# A nanobody against a Deinococcus CopG family regulator

A glutamate stands out at this binding site, a charged side chain on a helix that also presents leucine, methionine and valine to the binder. It belongs to the target, a CopG family transcriptional regulator from Deinococcus, whose sequence here may cover only one domain. The binder was a 120-residue nanobody. All structures and binding effects described here were inferred by computation, and none was observed in an experiment.

Target sequence: MTQVKFGRHLHEKPPFEINDLTFSGLPLSLAEERRLATSGEGETEADLMNAVLDALAEVLNARAQGRHVDAGWLTENLAPADVEGILDYLRTGTAS

Starting nanobody: QVQLQESGGGLVQPGGSLRLSCAASGSIRSLKIEGWYRQTPGNQRELVATINFFDRTKYADSLKGRFTISRENAENTVYLQMNSLKPEDTAIYYCKYSSMTDGWTFDPYWGQGTQVTVSS

The two are predicted to dock like this:
Amino acid sequence: MTQVKFGRHLHEKPPFEINDLTFSGLPLSLAEERRLATSGEGETEADLMNAVLDALAEVLNARAQGRHVDAGWLTENLAPADVEGILDYLRTGTAS
Amino acid sequence: QVQLQESGGGLVQPGGSLRLSCAASGSIRSLKIEGWYRQTPGNQRELVATINFFDRTKYADSLKGRFTISRENAENTVYLQMNSLKPEDTAIYYCKYSSMTDGWTFDPYWGQGTQVTVSS
Repeated sequence: MTQVKFGRHLHEKPPFEINDLTFSGLPLSLAEERRLATSGEGETEADLMNAVLDALAEVLNARAQGRHVDAGWLTENLAPADVEGILDYLRTGTAS
Repeated sequence: QVQLQESGGGLVQPGGSLRLSCAASGSIRSLKIEGWYRQTPGNQRELVATINFFDRTKYADSLKGRFTISRENAENTVYLQMNSLKPEDTAIYYCKYSSMTDGWTFDPYWGQGTQVTVSS
């Protein structure tokens, strides 16, 4: 008997690495999308960037297969262009 | 390295509408903050609206509900829809484009400004 199944874990992509750390490819949850969308409530561009990095660290830590990361580690181990690349990887983006 | 071209300003009667556009070209980056500011003579530029790279918008409190910022990614263009215009909205409107540097800071770029005049 075939069952119809739903759930974001059924859409998990392969794990990925940032330097020596491995993270699962579990797609962003709706709660994580909302967290990212509301980041940067401060008045300055610096506050926005700090809030984005903190939110990204939360997302990554929910997927960490090893130690956890923080905003400081992210600025030392990512180029700014990698932020969007990681988020695009974790979104179920349009196939083409 | 980023060039900004504003358009859409002009003279409008109170209660009217205008849509400002700001097209960006050059070294465009995905990590960016775009926005609109305005300035009257003798005063500093004041925030009107911003939109960040997660599409989160922020408005000056007094303008919320009348103005809407939006973006067209395919054209590298940001818009400001201004409705229910009042004489106090008369100002030079500047677009601002802030792009993320490799040092995790933002470099600002400004347009030359477009005049909006609300007068009966």

Numbering runs sequentially along each chain and follows no antibody scheme. In the starting model that glutamate, target E45, formed a salt bridge with binder K96 and a hydrogen bond with binder S98, while binder I33 and F106 packed against it. From CDR3, W104 lay among target M49, L53, T75, L78, A79, P80 and V83. CDR1 met the target at P80 and E84, and CDR2 spanned its surface from L36 to V52, also reaching L87.

Each round mutated the best design so far, called the parent, and was judged against it. Mutations always refer to the binder.

## The CDR2 edge and the CDR3 loop

Round 1 made R56V in CDR2, which was predicted to be neutral. The arginine had rested on target A37 and formed a salt bridge with target E41. Valine kept only the A37 contact, and binder K58 also lost its salt bridge to target E43. Neither charge pair seemed essential, but the parent was retained.

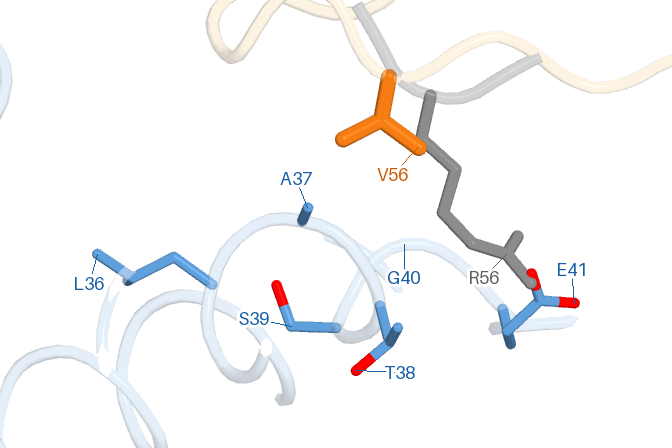
R56V beside target A37 and E41, with the old side chain in gray, the new one in orange and target residues in blue. In every panel, a dashed line is a polar contact in that particular model; the discussion ignores those that don't recur across predictions.

In round 2, P108D in CDR3 was predicted to be deleterious. The proline had no stable contact with the target, and the variant could not be placed reliably, so contacts do not explain the result. Proline may have braced the loop, or an added negative charge may have been unwelcome near target E45.

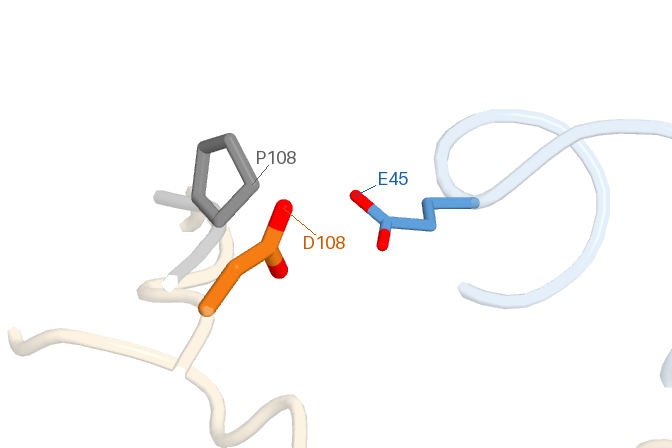
P108D, shown with target E45.

Round 3 paired R56G in CDR2 with T101I in CDR3, and predicted affinity fell. Glycine removed the side chain that had met target A37 and E41, whereas T101 had only grazed target P80. With no dependable model of the complex, neither mutation could be singled out.

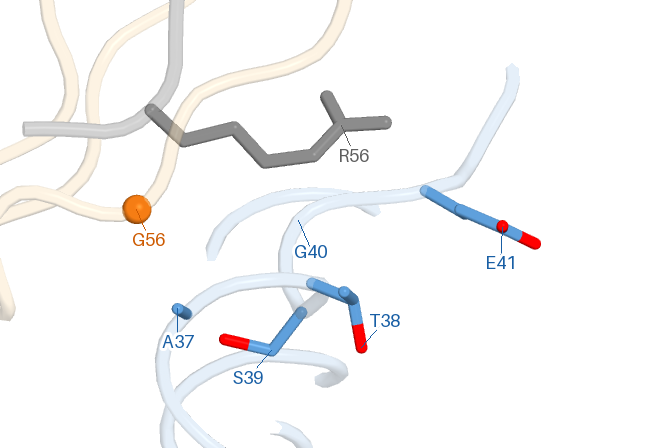
R56G, shown with the target stretch from A37 to E41.

S98A, the CDR3 mutation of round 4, was predicted to be harmful. Serine had hydrogen-bonded to target E45, which the alanine side chain cannot do, and the binding mode became uncertain. A carboxylate enclosed by an interface needs polar partners, so the missing hydroxyl was a plausible cause.

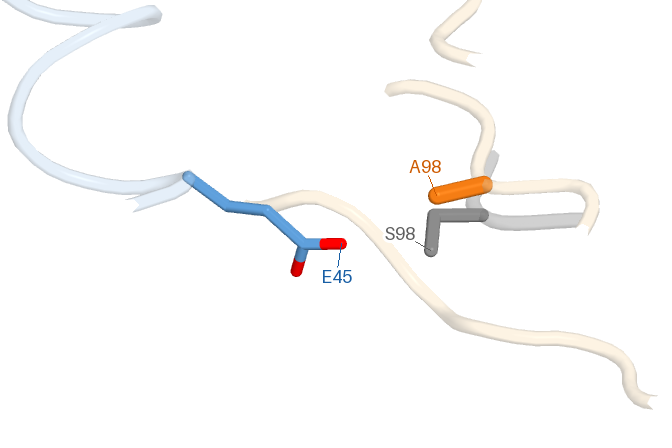
S98A beside target E45.

Round 5 combined R56G with S98R and was predicted to destabilize the complex. The side chain contacting target A37 and E41 and the hydroxyl bonded to target E45 were both replaced, and no clear arrangement emerged. Arginine complements glutamate in charge but may have been too long for the serine's space, although R56G could also have been responsible.

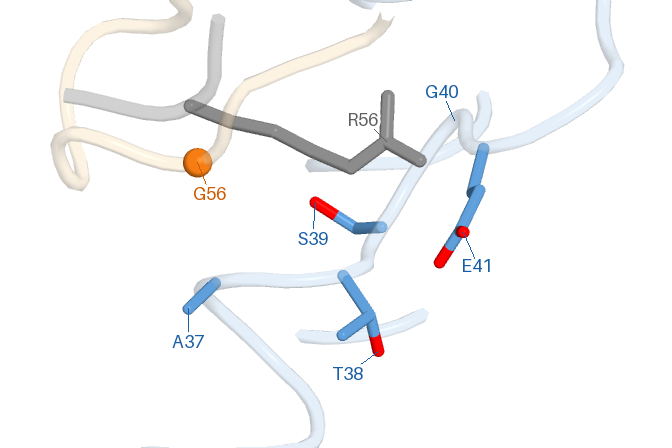
R56G, one of this round's mutations, near target A37, G40 and E41.

With W104M in round 6, predicted affinity decreased sharply. This CDR3 tryptophan had filled a largely nonpolar pocket between target M49, L53 and the T75 to V83 segment, and had hydrogen-bonded to the backbone of target T75. The methionine variant found no settled position. Hydrophobicity alone was apparently insufficient without the broad indole ring and its hydrogen-bond donor.

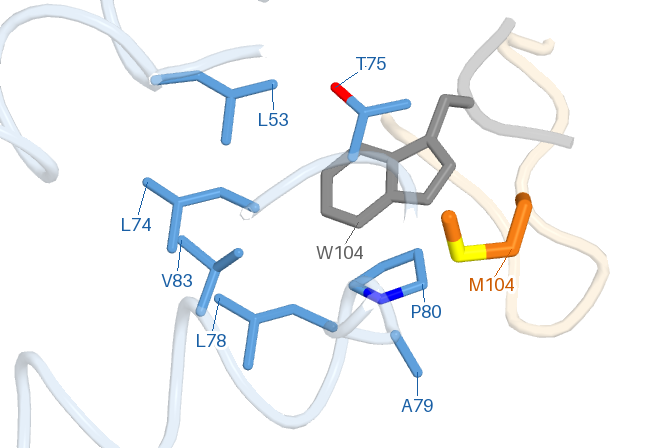
W104M among target L53, T75, L78, P80 and V83.

Round 7 tested N52G in CDR2 and left predicted affinity about the same. The asparagine had lain against target L48, while glycine made no lasting contact. Binder R56 picked up target S39, and binder K58 lost its salt bridge to target E43. The asparagine appeared to contribute little in this setting, and the parent stayed.

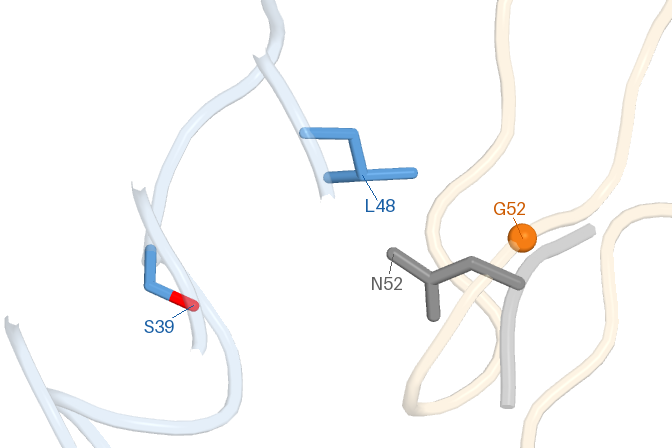
N52G, shown with target S39 and L48.

## CDR1 and the surface around target P80

In round 8, L31I in CDR1 together with T101V in CDR3 was predicted to be harmful. L31 had packed against target P80, which T101 only brushed. Both replacements were nonpolar, yet the variant could not be modelled with confidence, and this round could not apportion the loss between them.

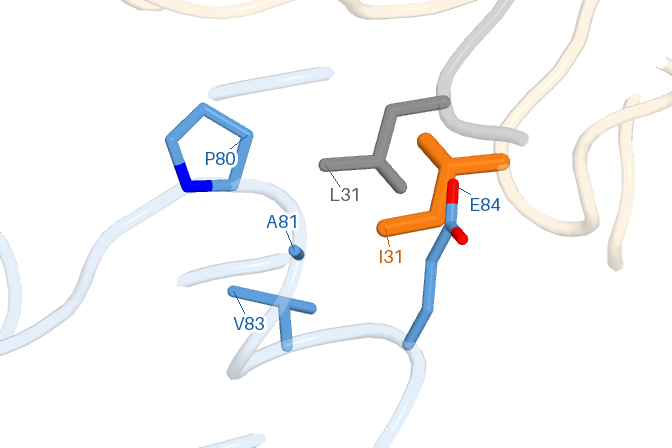
L31I near target P80, V83 and E84.

Round 9 introduced R29G in CDR1, and predicted affinity rose. Neither arginine nor glycine held a contact with the target, but their neighbours rearranged. Binder S30 traded its hydrogen bond to target E84 for packing on target P80 and A81, and the backbone of binder L31 bonded to E84 instead. The salt bridge from binder K58 to target E43 disappeared. Glycine's backbone freedom may have let CDR1 settle more closely, and this variant became the parent.

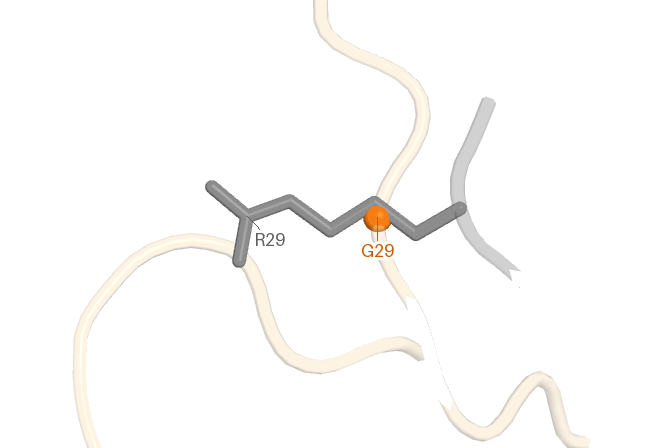
R29G, with no target residue near enough to be drawn.

The round 10 pair, N52G and W104Y, was predicted to be strongly deleterious. In this parent N52 scarcely reached target L48, while W104 occupied its pocket and bonded to the backbones of target T75 and L78. The variant gave no trustworthy model. Because N52G had been predicted to be harmless in the earlier parent, W104Y was the likelier cause. Tyrosine is aromatic but differs from tryptophan in shape and in the position of its donor.

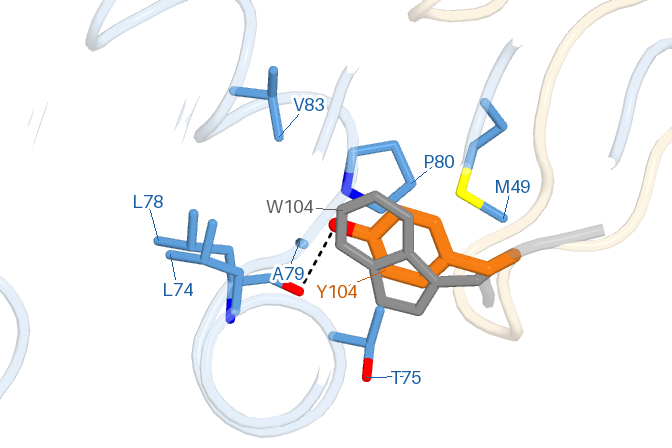
W104Y among target M49, T75, L78, P80 and V83.

Round 11 joined L31I to F54V in CDR2, and predicted affinity fell steeply. L31 had covered target P80, V83 and E84, and F54 had lain across target L36, A37, V52 and L87. Two nonpolar patches were thus altered at once by side chains that branch next to the backbone, and the binder's placement became unclear.

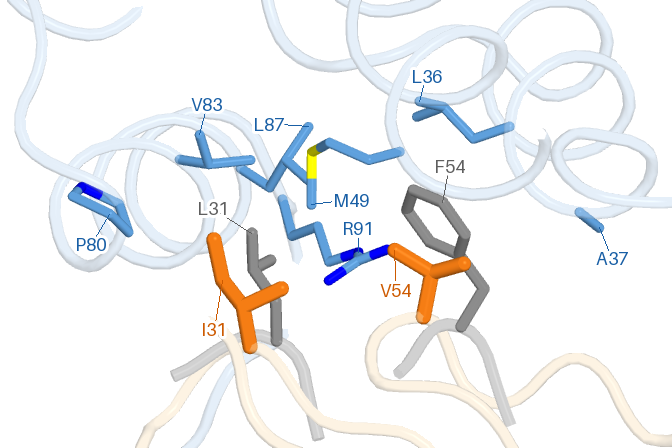
L31I and F54V, shown with target L36, A37, P80, V83 and L87.

On its own in round 12, L31I was predicted to destabilize the complex. Isoleucine retained target V83 but lost leucine's packing on P80 and E84, as well as the backbone hydrogen bond to E84. Binder S30 shifted from target P80 and A81 back to E84, and binder F54 left target L87. Branching so near the backbone may have disturbed the CDR1 arrangement gained in round 9. The larger predicted loss in round 11 suggested that F54V had added a cost of its own.

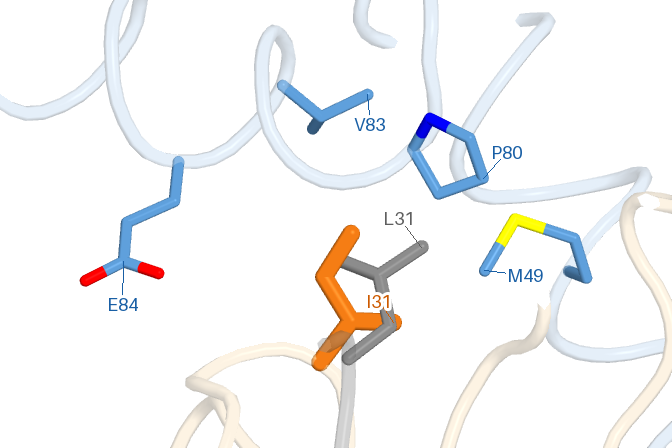
L31I beside target M49, P80, V83 and E84.

## CDR2 and the flanks of target E45

Round 13 made R56K and, in CDR3, S99A, a combination predicted to be neutral. Lysine preserved the packing and salt bridge with target E41 but gave up arginine's contact with target T38 and its bond to the A37 backbone. Position 99 had no persistent contact in either form. Binder F53 moved from target L48 toward E84 and L87, while CDR1 lost some packing on target P80 and A81. These changes may have offset each other, and the parent was kept.

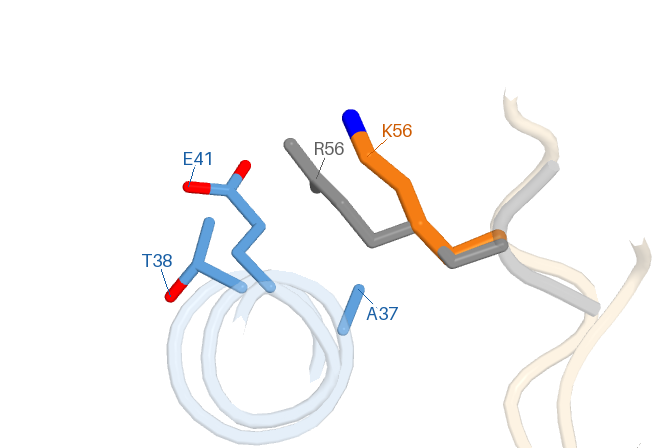
R56K near target A37, T38 and E41.

L31M with F54L, in round 14, was predicted to be beneficial. Methionine packed on target V52 and V83, where leucine had met P80, V83 and E84. L54 only skimmed target L36, S39, G40 and V52, a lighter touch than the phenylalanine's. Meanwhile binder N52 bonded to the backbone of target G40, binder R56 packed against G40, and binder F53 exchanged target L48 for E84. A flexible methionine and a smaller residue at 54 may have let both loops reseat, though neither mutation was isolated. Both were carried forward.

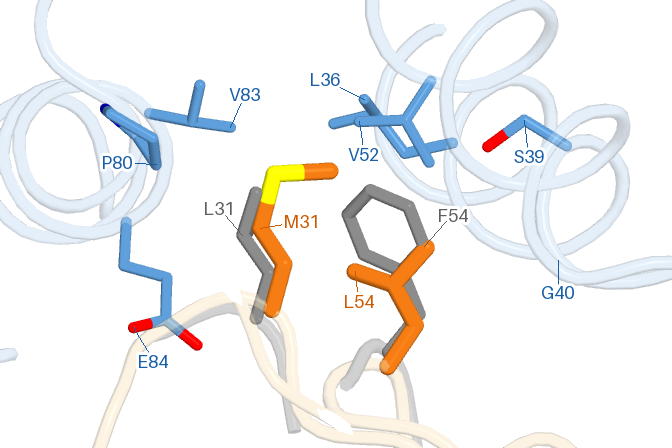
L31M and F54L, shown with target L36, G40, V52, P80 and V83.

Round 15 tried F106T in CDR3, and predicted affinity decreased greatly. The phenylalanine had packed against target E45, and the threonine variant had no reliable binding mode. A short side chain probably could not replace the ring's broad surface, even with a hydroxyl to offer.

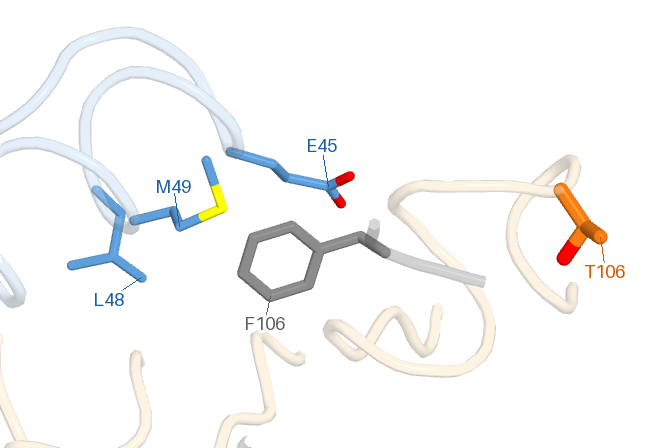
F106T laid onto the parent's pose, beside target E45, L48 and M49.

In round 16, F106Y was predicted to stabilize the complex. Tyrosine packed against target E45 as phenylalanine had, while binder M31 gained target P80 and released V52. Keeping the ring and adding a polar tip may suit this charged neighbourhood, but no new hydrogen bond appeared, so the contacts did not fully explain the gain. The Y106 variant became the parent.

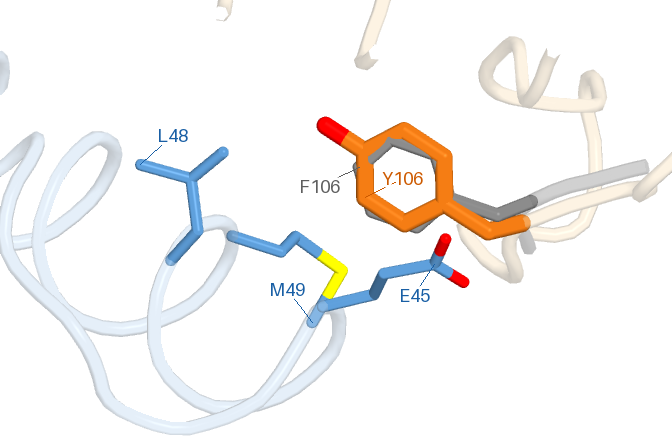
F106Y beside target E45, L48 and M49.

## CDR1 and CDR2 along the site

Round 17 combined S30Y in CDR1 with R56V, and predicted affinity increased. Tyrosine kept serine's packing on target P80 and A81 and extended it to E84. Valine still lay against target A37, G40 and E41, without arginine's salt bridge or its hydrogen bond to the target backbone. Binder M31 regained target V52, and binder W104 bonded again to the backbone of target L78. The neutral prediction for R56V in round 1 pointed toward the tyrosine's larger surface, but the parent had since changed, so the credit remained uncertain. Both mutations were adopted.

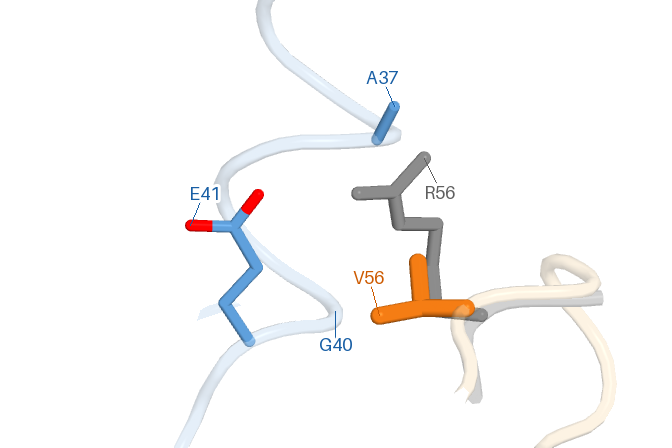
R56V beside target A37, G40 and E41.

F53P, made in CDR2 in round 18, was predicted to be severely harmful. The phenylalanine had packed on target V52 and E84, whereas proline merely grazed target L48. Binder L54 moved onto target L36 and V52, but binder V56 lost target G40 and E41, and binder W104 lost its bond to target L78. Removing the ring and constraining the backbone probably both unsettled the loop.

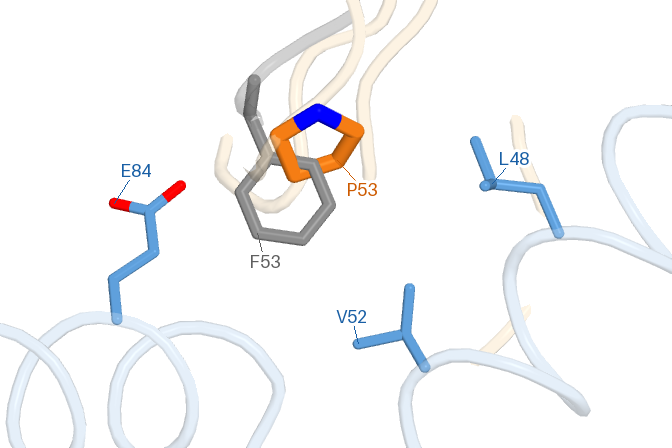
F53P, shown with target L48, V52 and E84.

## What the target wants from a binder

The best design was the one from round 17, carrying R29G, S30Y, L31M, F54L, R56V and F106Y. Its predicted binding was far better than that of the starting nanobody, although confidence in the modelled interface was only moderate.

Final nanobody: QVQLQESGGGLVQPGGSLRLSCAASGSIGYMKIEGWYRQTPGNQRELVATINFLDVTKYADSLKGRFTISRENAENTVYLQMNSLKPEDTAIYYCKYSSMTDGWTYDPYWGQGTQVTVSS

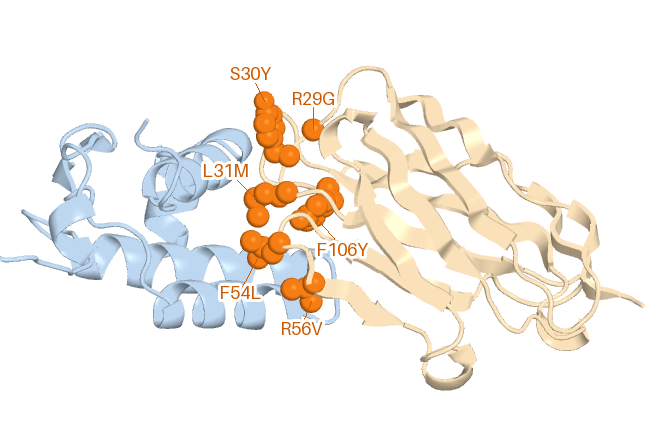
The whole final complex, with the target in pale blue, the binder in pale orange and the side chains that differ from the start as orange spheres.

The predictions favored a binder anchored by CDR3. Tryptophan at 104 filled the pocket around target M49, L53 and P80 and bonded to its backbone, with binder M100 alongside. Target E45 was best served by a small hydrogen-bond donor at binder position 98 and an aromatic ring at 106, preferably tyrosine. Binder K96 and I33 also met E45 but were never varied.

In CDR1, the models favored glycine at 29 and, as parts of paired mutations, tyrosine at 30 and methionine at 31, covering the target from P80 to E84. In CDR2 they favored phenylalanine at 53 against target V52, and accepted leucine at 54 and valine at 56. Salt bridges to target E41 and E43 appeared dispensable.

The predictions argued against smaller residues at binder positions 104 and 106, loss of the hydroxyl at 98, isoleucine at 31, proline at 53 and aspartate at 108. Valine at 54 and glycine at 56 also warranted caution, though each was seen only alongside another mutation.